A binder at this site faces a mixed chemical problem: it must cover exposed hydrophobic side chains while accommodating the charges and backbone hydrogen-bonding groups among them. The target is the rRNA small subunit methyltransferase F RNA-binding PUA-like domain-containing protein from Candidatus Woesearchaeota, and the binder is a 64-residue miniprotein. All structures and binding effects here are computed predictions, not experimental findings.

Target sequence: MMKREFLRSREVKEFSRMVFEQWGAVPELFDKVVFVKSKDKIYIVNRDIERLDLGQLRINSYGIYIAELKNTQVRLSIEGSQLVGPVATKNIHEISESQLKDWLRGLDLSVDGNYDGFVILKCNGDFVGSGKFRDGVVFNYVPKARRLLDIH

Starting binder: MITVTYKINEIKPRKVFNKVYASATIEDSKGRKSTNDFIVIVAKGLSEEEIFEVGKEGFPFTEQ

Each mutant is built on the running best, initially the starting binder, and its swaps carry forward only if predicted binding improves. Swaps are always in the binder, and target residues are identified as such.

## Mutant 1

With alanine in place of Arg14 and valine in place of Ser34, predicted binding is worse than the running best. Loop residue 14 loses its salt bridge to target Asp126 and its hydrogen bond to the target Asn124 backbone. In strand 3, valine still meets target Asp48 but lacks the hydroxyl that bonded to it. The binder also shifts, obscuring the cause.

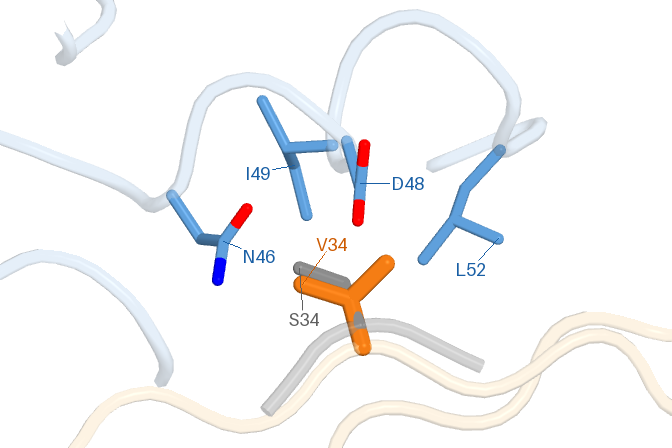
Valine in place of Ser34 beside target Asn46, Asp48, Ile49 and Leu52, with the old side chain gray, the new orange and target residues blue. These views use one predicted model apiece and draw its polar contacts as dashes; the text follows the consensus of the predictions, so the two can differ.

## Mutant 2

Glycine in place of Arg14 and arginine in place of Lys33 give essentially no change in predicted affinity. The Arg14 contacts vanish again, while position 33 stays peripheral. Those contacts therefore seem dispensable, pointing toward Ser34 in mutant 1.

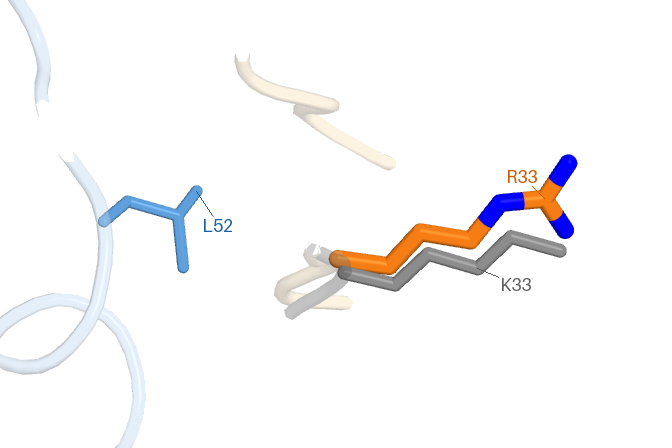
Arginine in place of Lys33, near target Leu52.

## Mutant 3

Serine in place of Arg14 with leucine in place of Ser34 is predicted to be strongly affinity-reducing. Besides the Arg14 contacts, the hydrogen bond to target Asp48 disappears, and binder Phe59 leaves target Gly63 and Ile64. Leucine may be too bulky and nonpolar for a position that suits serine.

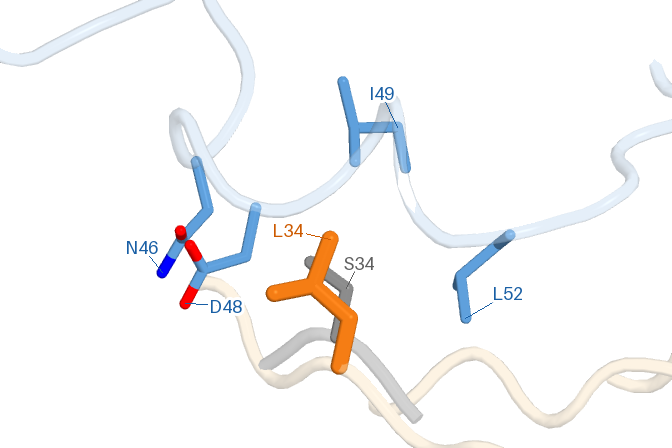
Leucine in place of Ser34, among target Asn46, Asp48, Ile49 and Leu52.

## Mutant 4

Isoleucine in place of Val16 with aspartate in place of Ile26 is modelled as probably looser than the running best. Loop residue 16 additionally reaches target Glu97 and Ile151. In strand 2, Asp26 hydrogen-bonds to target Tyr62 but abandons target Ile49 and Leu52, plausibly a poor exchange on a hydrophobic patch.

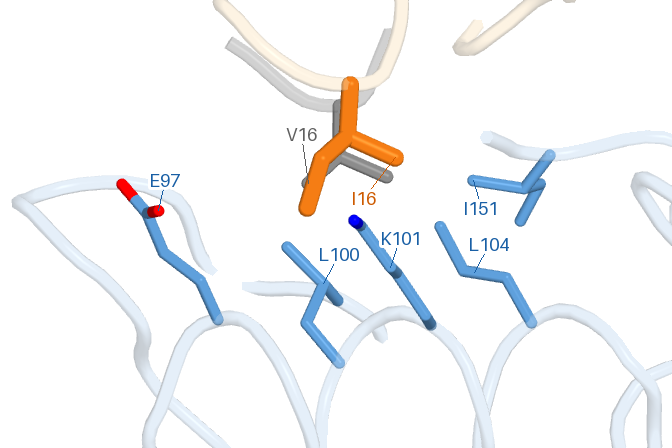
Isoleucine in place of Val16, with target Glu97, Leu100, Lys101 and Ile151.

## Mutant 5

With methionine in place of Lys19 and histidine in place of Ala43, computed binding is judged equivalent. Strand 2 loses its salt bridge to target Asp126, while the loop histidine settles against target Leu148 and Leu149. These effects may cancel, or both may be small.

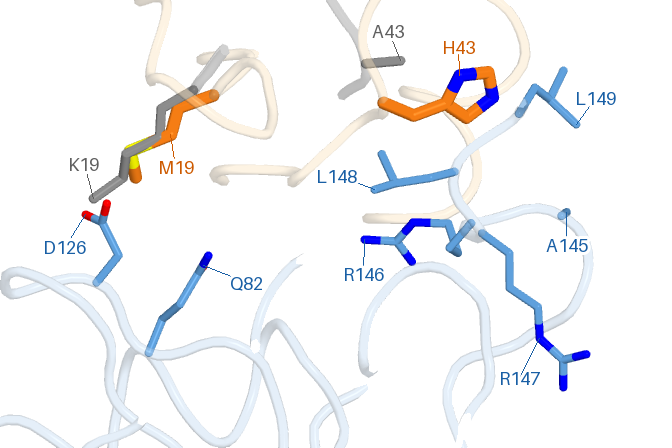
Methionine in place of Lys19 and histidine in place of Ala43, with target Gln82, Asp126, Leu148 and Leu149.

## Mutant 6

Tyrosine in place of Lys15 and phenylalanine in place of Ile39 give a predicted loss in affinity. The loop tyrosine still touches target Glu97 but cannot form lysine's salt bridge. Phe39, in strand 3, stays against target Gln82, while binder Phe17 loses target Val128. Either lost charge or added bulk could be responsible.

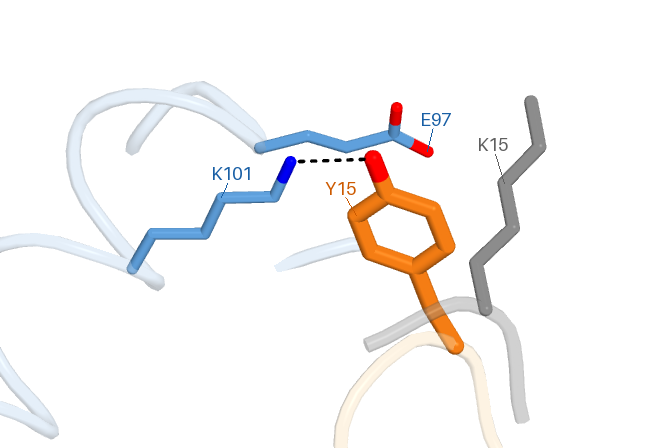
Tyrosine in place of Lys15, beside target Glu97 and Lys101.

## Mutant 7

Serine in place of Asp37 with leucine in place of Phe61 is computed to be affinity-neutral. Position 37 only grazes target Ile64 in either form. In strand 4, Leu61 rests against target Ile59 and Tyr62, whereas phenylalanine merely brushed target Ser61, yet no net benefit follows.

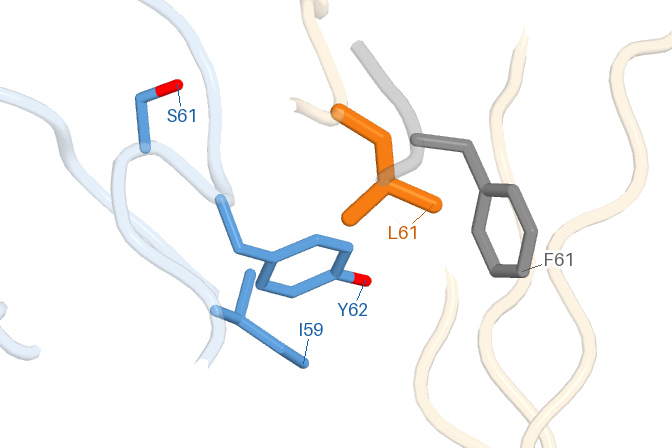
Leucine in place of Phe61, with target Ile59, Ser61 and Tyr62.

## Mutant 8

Valine in place of Ser34 with serine in place of Asn36 is expected to bind more loosely than the running best. Valine again forfeits the bond to target Asp48. The shorter Ser36 loses asparagine's close fit against target Val45 and its bond to the target Asn46 backbone. Both swaps plausibly weaken the polar anchoring of strand 3.

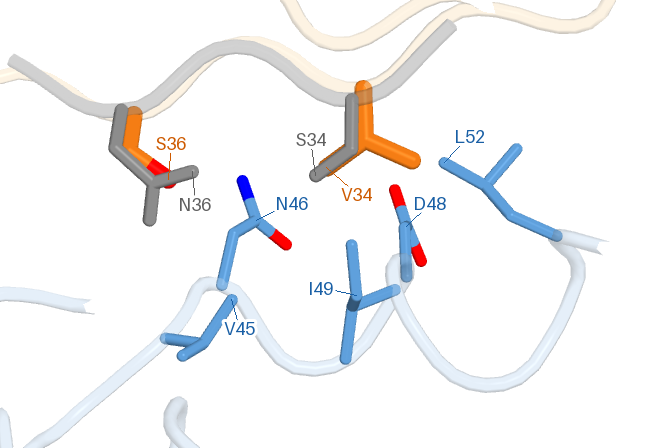
Valine in place of Ser34 and serine in place of Asn36, with target Val45, Asn46 and Asp48.

## Mutant 9

With proline in place of Ile2 and isoleucine in place of Val40, predicted binding is about equivalent. Near the N-terminus, proline keeps target Leu57 but releases target Leu54, which binder Ile26 picks up, perhaps in compensation. Position 40 remains marginal to the interface.

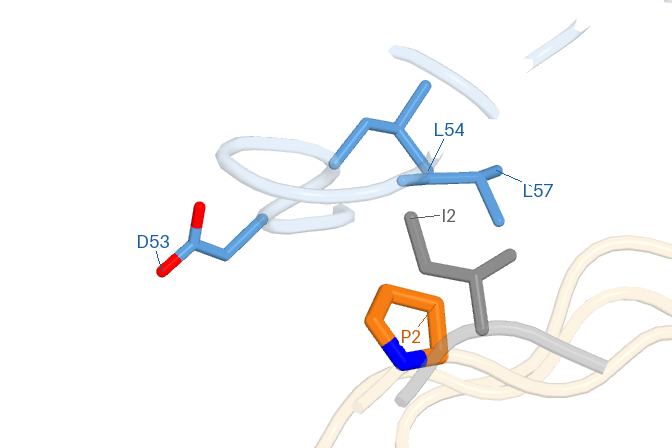
Proline in place of Ile2, near target Asp53, Leu54 and Leu57.

## Mutant 10

Glutamate in place of Arg14 and methionine in place of Asp28 give a large loss in computed affinity. Glu14 puts a negative charge beside target Asp126, turning attraction into likely repulsion. In strand 2, methionine retains contact with target Leu52 but drops the hydrogen bond to the target Asp53 backbone. Both may contribute.

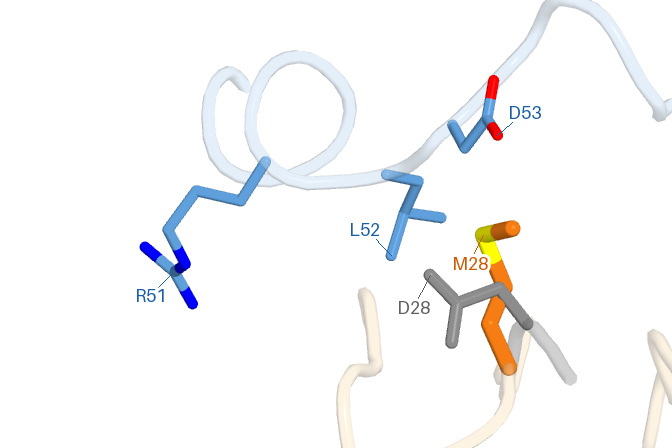
Methionine in place of Asp28, beside target Arg51, Leu52 and Asp53.

## Mutant 11

Alanine in place of Gly58 with isoleucine in place of Glu63 is predicted to be affinity-enhancing, and both swaps carry forward. Where glycine only skimmed the target, Ala58 contacts target Glu79 and forms a main-chain hydrogen bond with target Tyr65. Binder Pro60 gains a similar bond with target Gly63. Alanine may steady the binder's helix and so align these groups, while Ile63 makes only glancing contact.

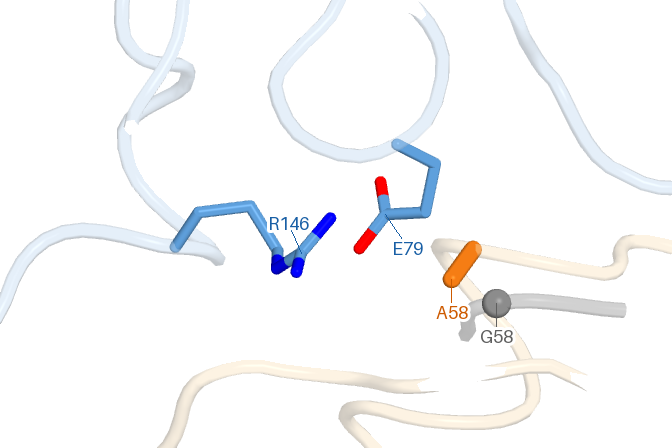
Alanine in place of Gly58, with target Glu79 and Arg146.

## Mutant 12

Serine in place of Asn36 with tryptophan in place of Val54 is modelled as far looser than the new running best. Ser36 keeps the bond to target Asn46 this time but again loses asparagine's packing. Tryptophan, like valine, meets target Arg146, but binder Glu57 no longer lies against that arginine and binder Ala58 loses its backbone bond. The large ring may displace the helix.

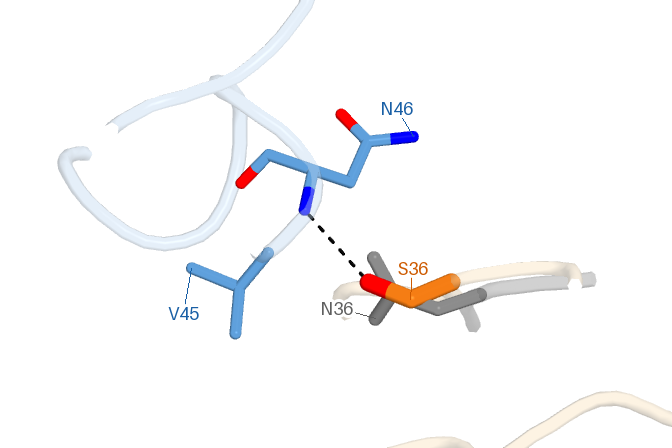
Serine in place of Asn36, beside target Val45 and Asn46.

## Mutant 13

With serine in place of Asp28 and proline in place of Lys30, modelled binding is judged equivalent. Serine preserves the hydrogen bond to the target Asp53 backbone, suggesting that position 28 needs no charge. Loop residue 30 has no lasting target contact either way.

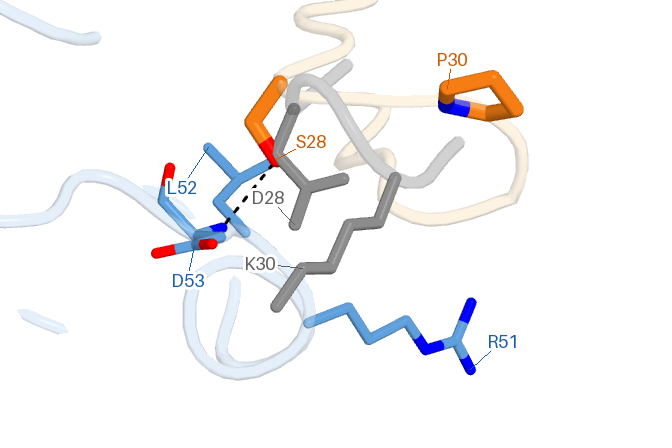
Serine in place of Asp28 and proline in place of Lys30, with target Arg51, Leu52 and Asp53.

## Mutant 14

Tyrosine in place of Lys30 and lysine in place of Arg32 leave predicted affinity about unchanged. Tyrosine newly reaches target Asp53, and lysine takes over arginine's contact with target Leu52. This edge of the interface appears permissive.

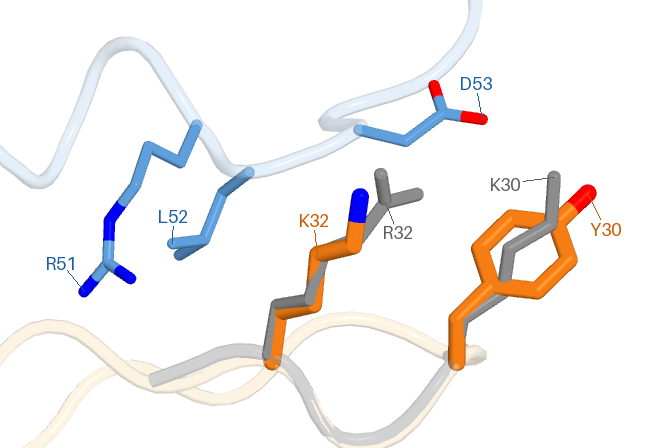
Tyrosine in place of Lys30 and lysine in place of Arg32, near target Arg51, Leu52 and Asp53.

## Mutant 15

Isoleucine in place of Val54 with glutamate in place of Ile63 is predicted to be affinity-neutral. Ile54 still meets target Arg146, and the restored Glu63 only skirts the target. Tolerance of this reversal suggests that Ala58 drives the gain in mutant 11, though the accompanying swap prevents a clean test.

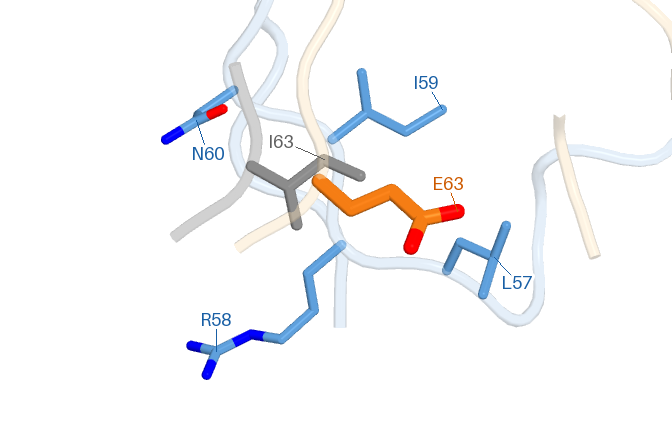
Glutamate in place of Ile63, near target Leu57, Arg58, Ile59 and Asn60.

## Mutant 16

Isoleucine in place of Phe52 with aspartate in place of Glu57 is expected to bind more tightly, and both helix swaps join the running best. Aspartate keeps the salt bridge to target Arg146, perhaps with less flexibility to surrender. Position 52 has no stable target contact before or after, while binder Gln64 gains contact with target Arg58. The contacts do not clearly explain the improvement.

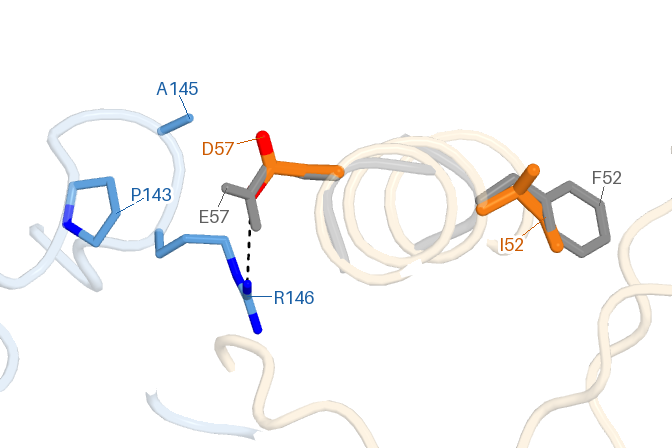
Isoleucine in place of Phe52 and aspartate in place of Glu57, with target Pro143, Ala145 and Arg146.

## Mutant 17

With valine in place of Ile41 and glutamine in place of Asp57, computed binding is worse. Neutral glutamine stays against target Arg146 without the salt bridge, and the smaller Val41 in strand 3 trades target Val128 for target Ile78. Lost charge pairing is a plausible cause, but altered packing cannot be excluded.

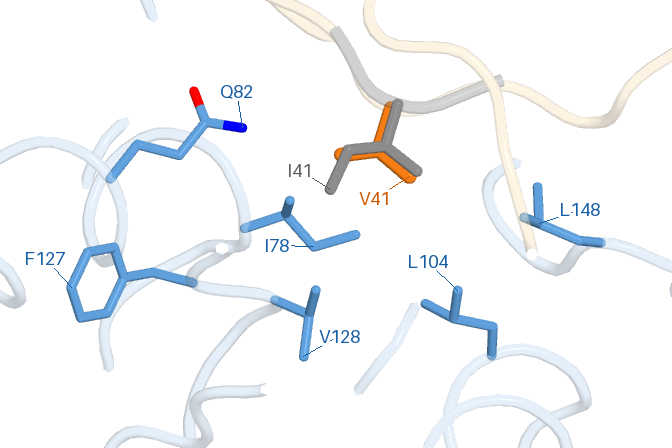
Valine in place of Ile41, with target Ile78, Gln82 and Val128.

## Mutant 18

Serine in place of Ile2 and asparagine in place of Asp28 give a loss in modelled affinity. Serine largely uncovers target Leu54 and Leu57, and asparagine fails to keep the bond to the target Asp53 backbone. Either loss could matter, as could the rearranged hydrogen bonding between binder Thr62 and target Ser61.

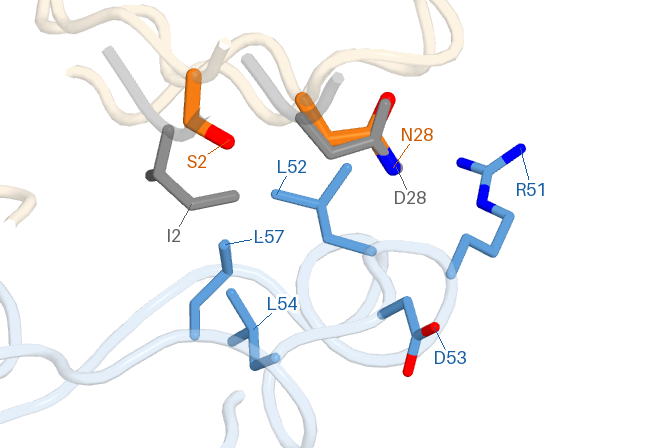
Serine in place of Ile2 and asparagine in place of Asp28, with target Leu52, Asp53, Leu54 and Leu57.

## Mutant 19

Glutamate in place of Arg32 with tyrosine in place of Thr62 is computed to be affinity-neutral. Position 32 goes from faint contact to a salt bridge with target Arg51. In strand 4, Tyr62 retains main-chain pairing with target Ser61 but loses threonine's other hydrogen bonds, possibly offsetting that gain.

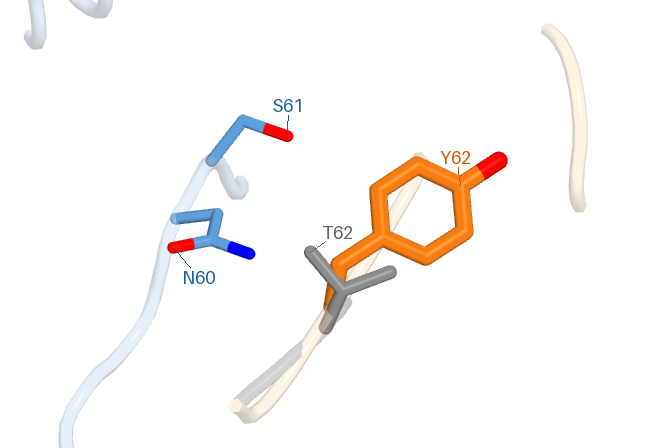
Tyrosine in place of Thr62, beside target Asn60 and Ser61.

## Final design and target preferences

The overall best is mutant 16, which differs from the start by Ile52, Asp57, Ala58 and Ile63. It is predicted to bind far better than the starting binder, with a confidently modelled interface.

Final binder: MITVTYKINEIKPRKVFNKVYASATIEDSKGRKSTNDFIVIVAKGLSEEEIIEVGKDAFPFTIQ

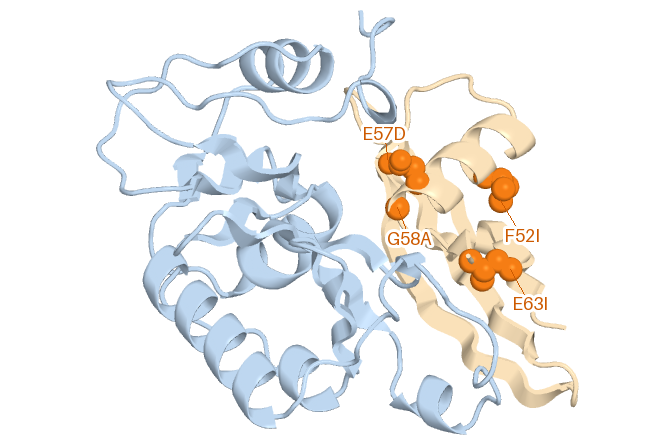
The final complex, with the target pale blue, the binder pale orange and side chains that differ from the start as orange spheres.

Because the swaps come in pairs, preferences at single positions are inferences. The predictions favor a binder helix with alanine at 58, a carboxylate at 57 facing target Arg146, and valine or isoleucine at 54, followed by a segment that pairs with the target's backbone. They also favor short polar side chains in the binder's strands: Ser34 for target Asp48, Asn36 for target Asn46, and aspartate or serine at 28 for target Asp53. Binder Ile2, Val16, Phe17, Ile26 and Ile41 supply hydrophobic cover, and binder Lys15 complements target Glu97. Binder positions 30, 32 and 63 appear tolerant.

The predictions disfavor binders with a hydrophobic residue at 34, serine at 2 or 36, negative charge at 14 or 26, no charge at 57, or a bulky aromatic at 15, 39 or 54.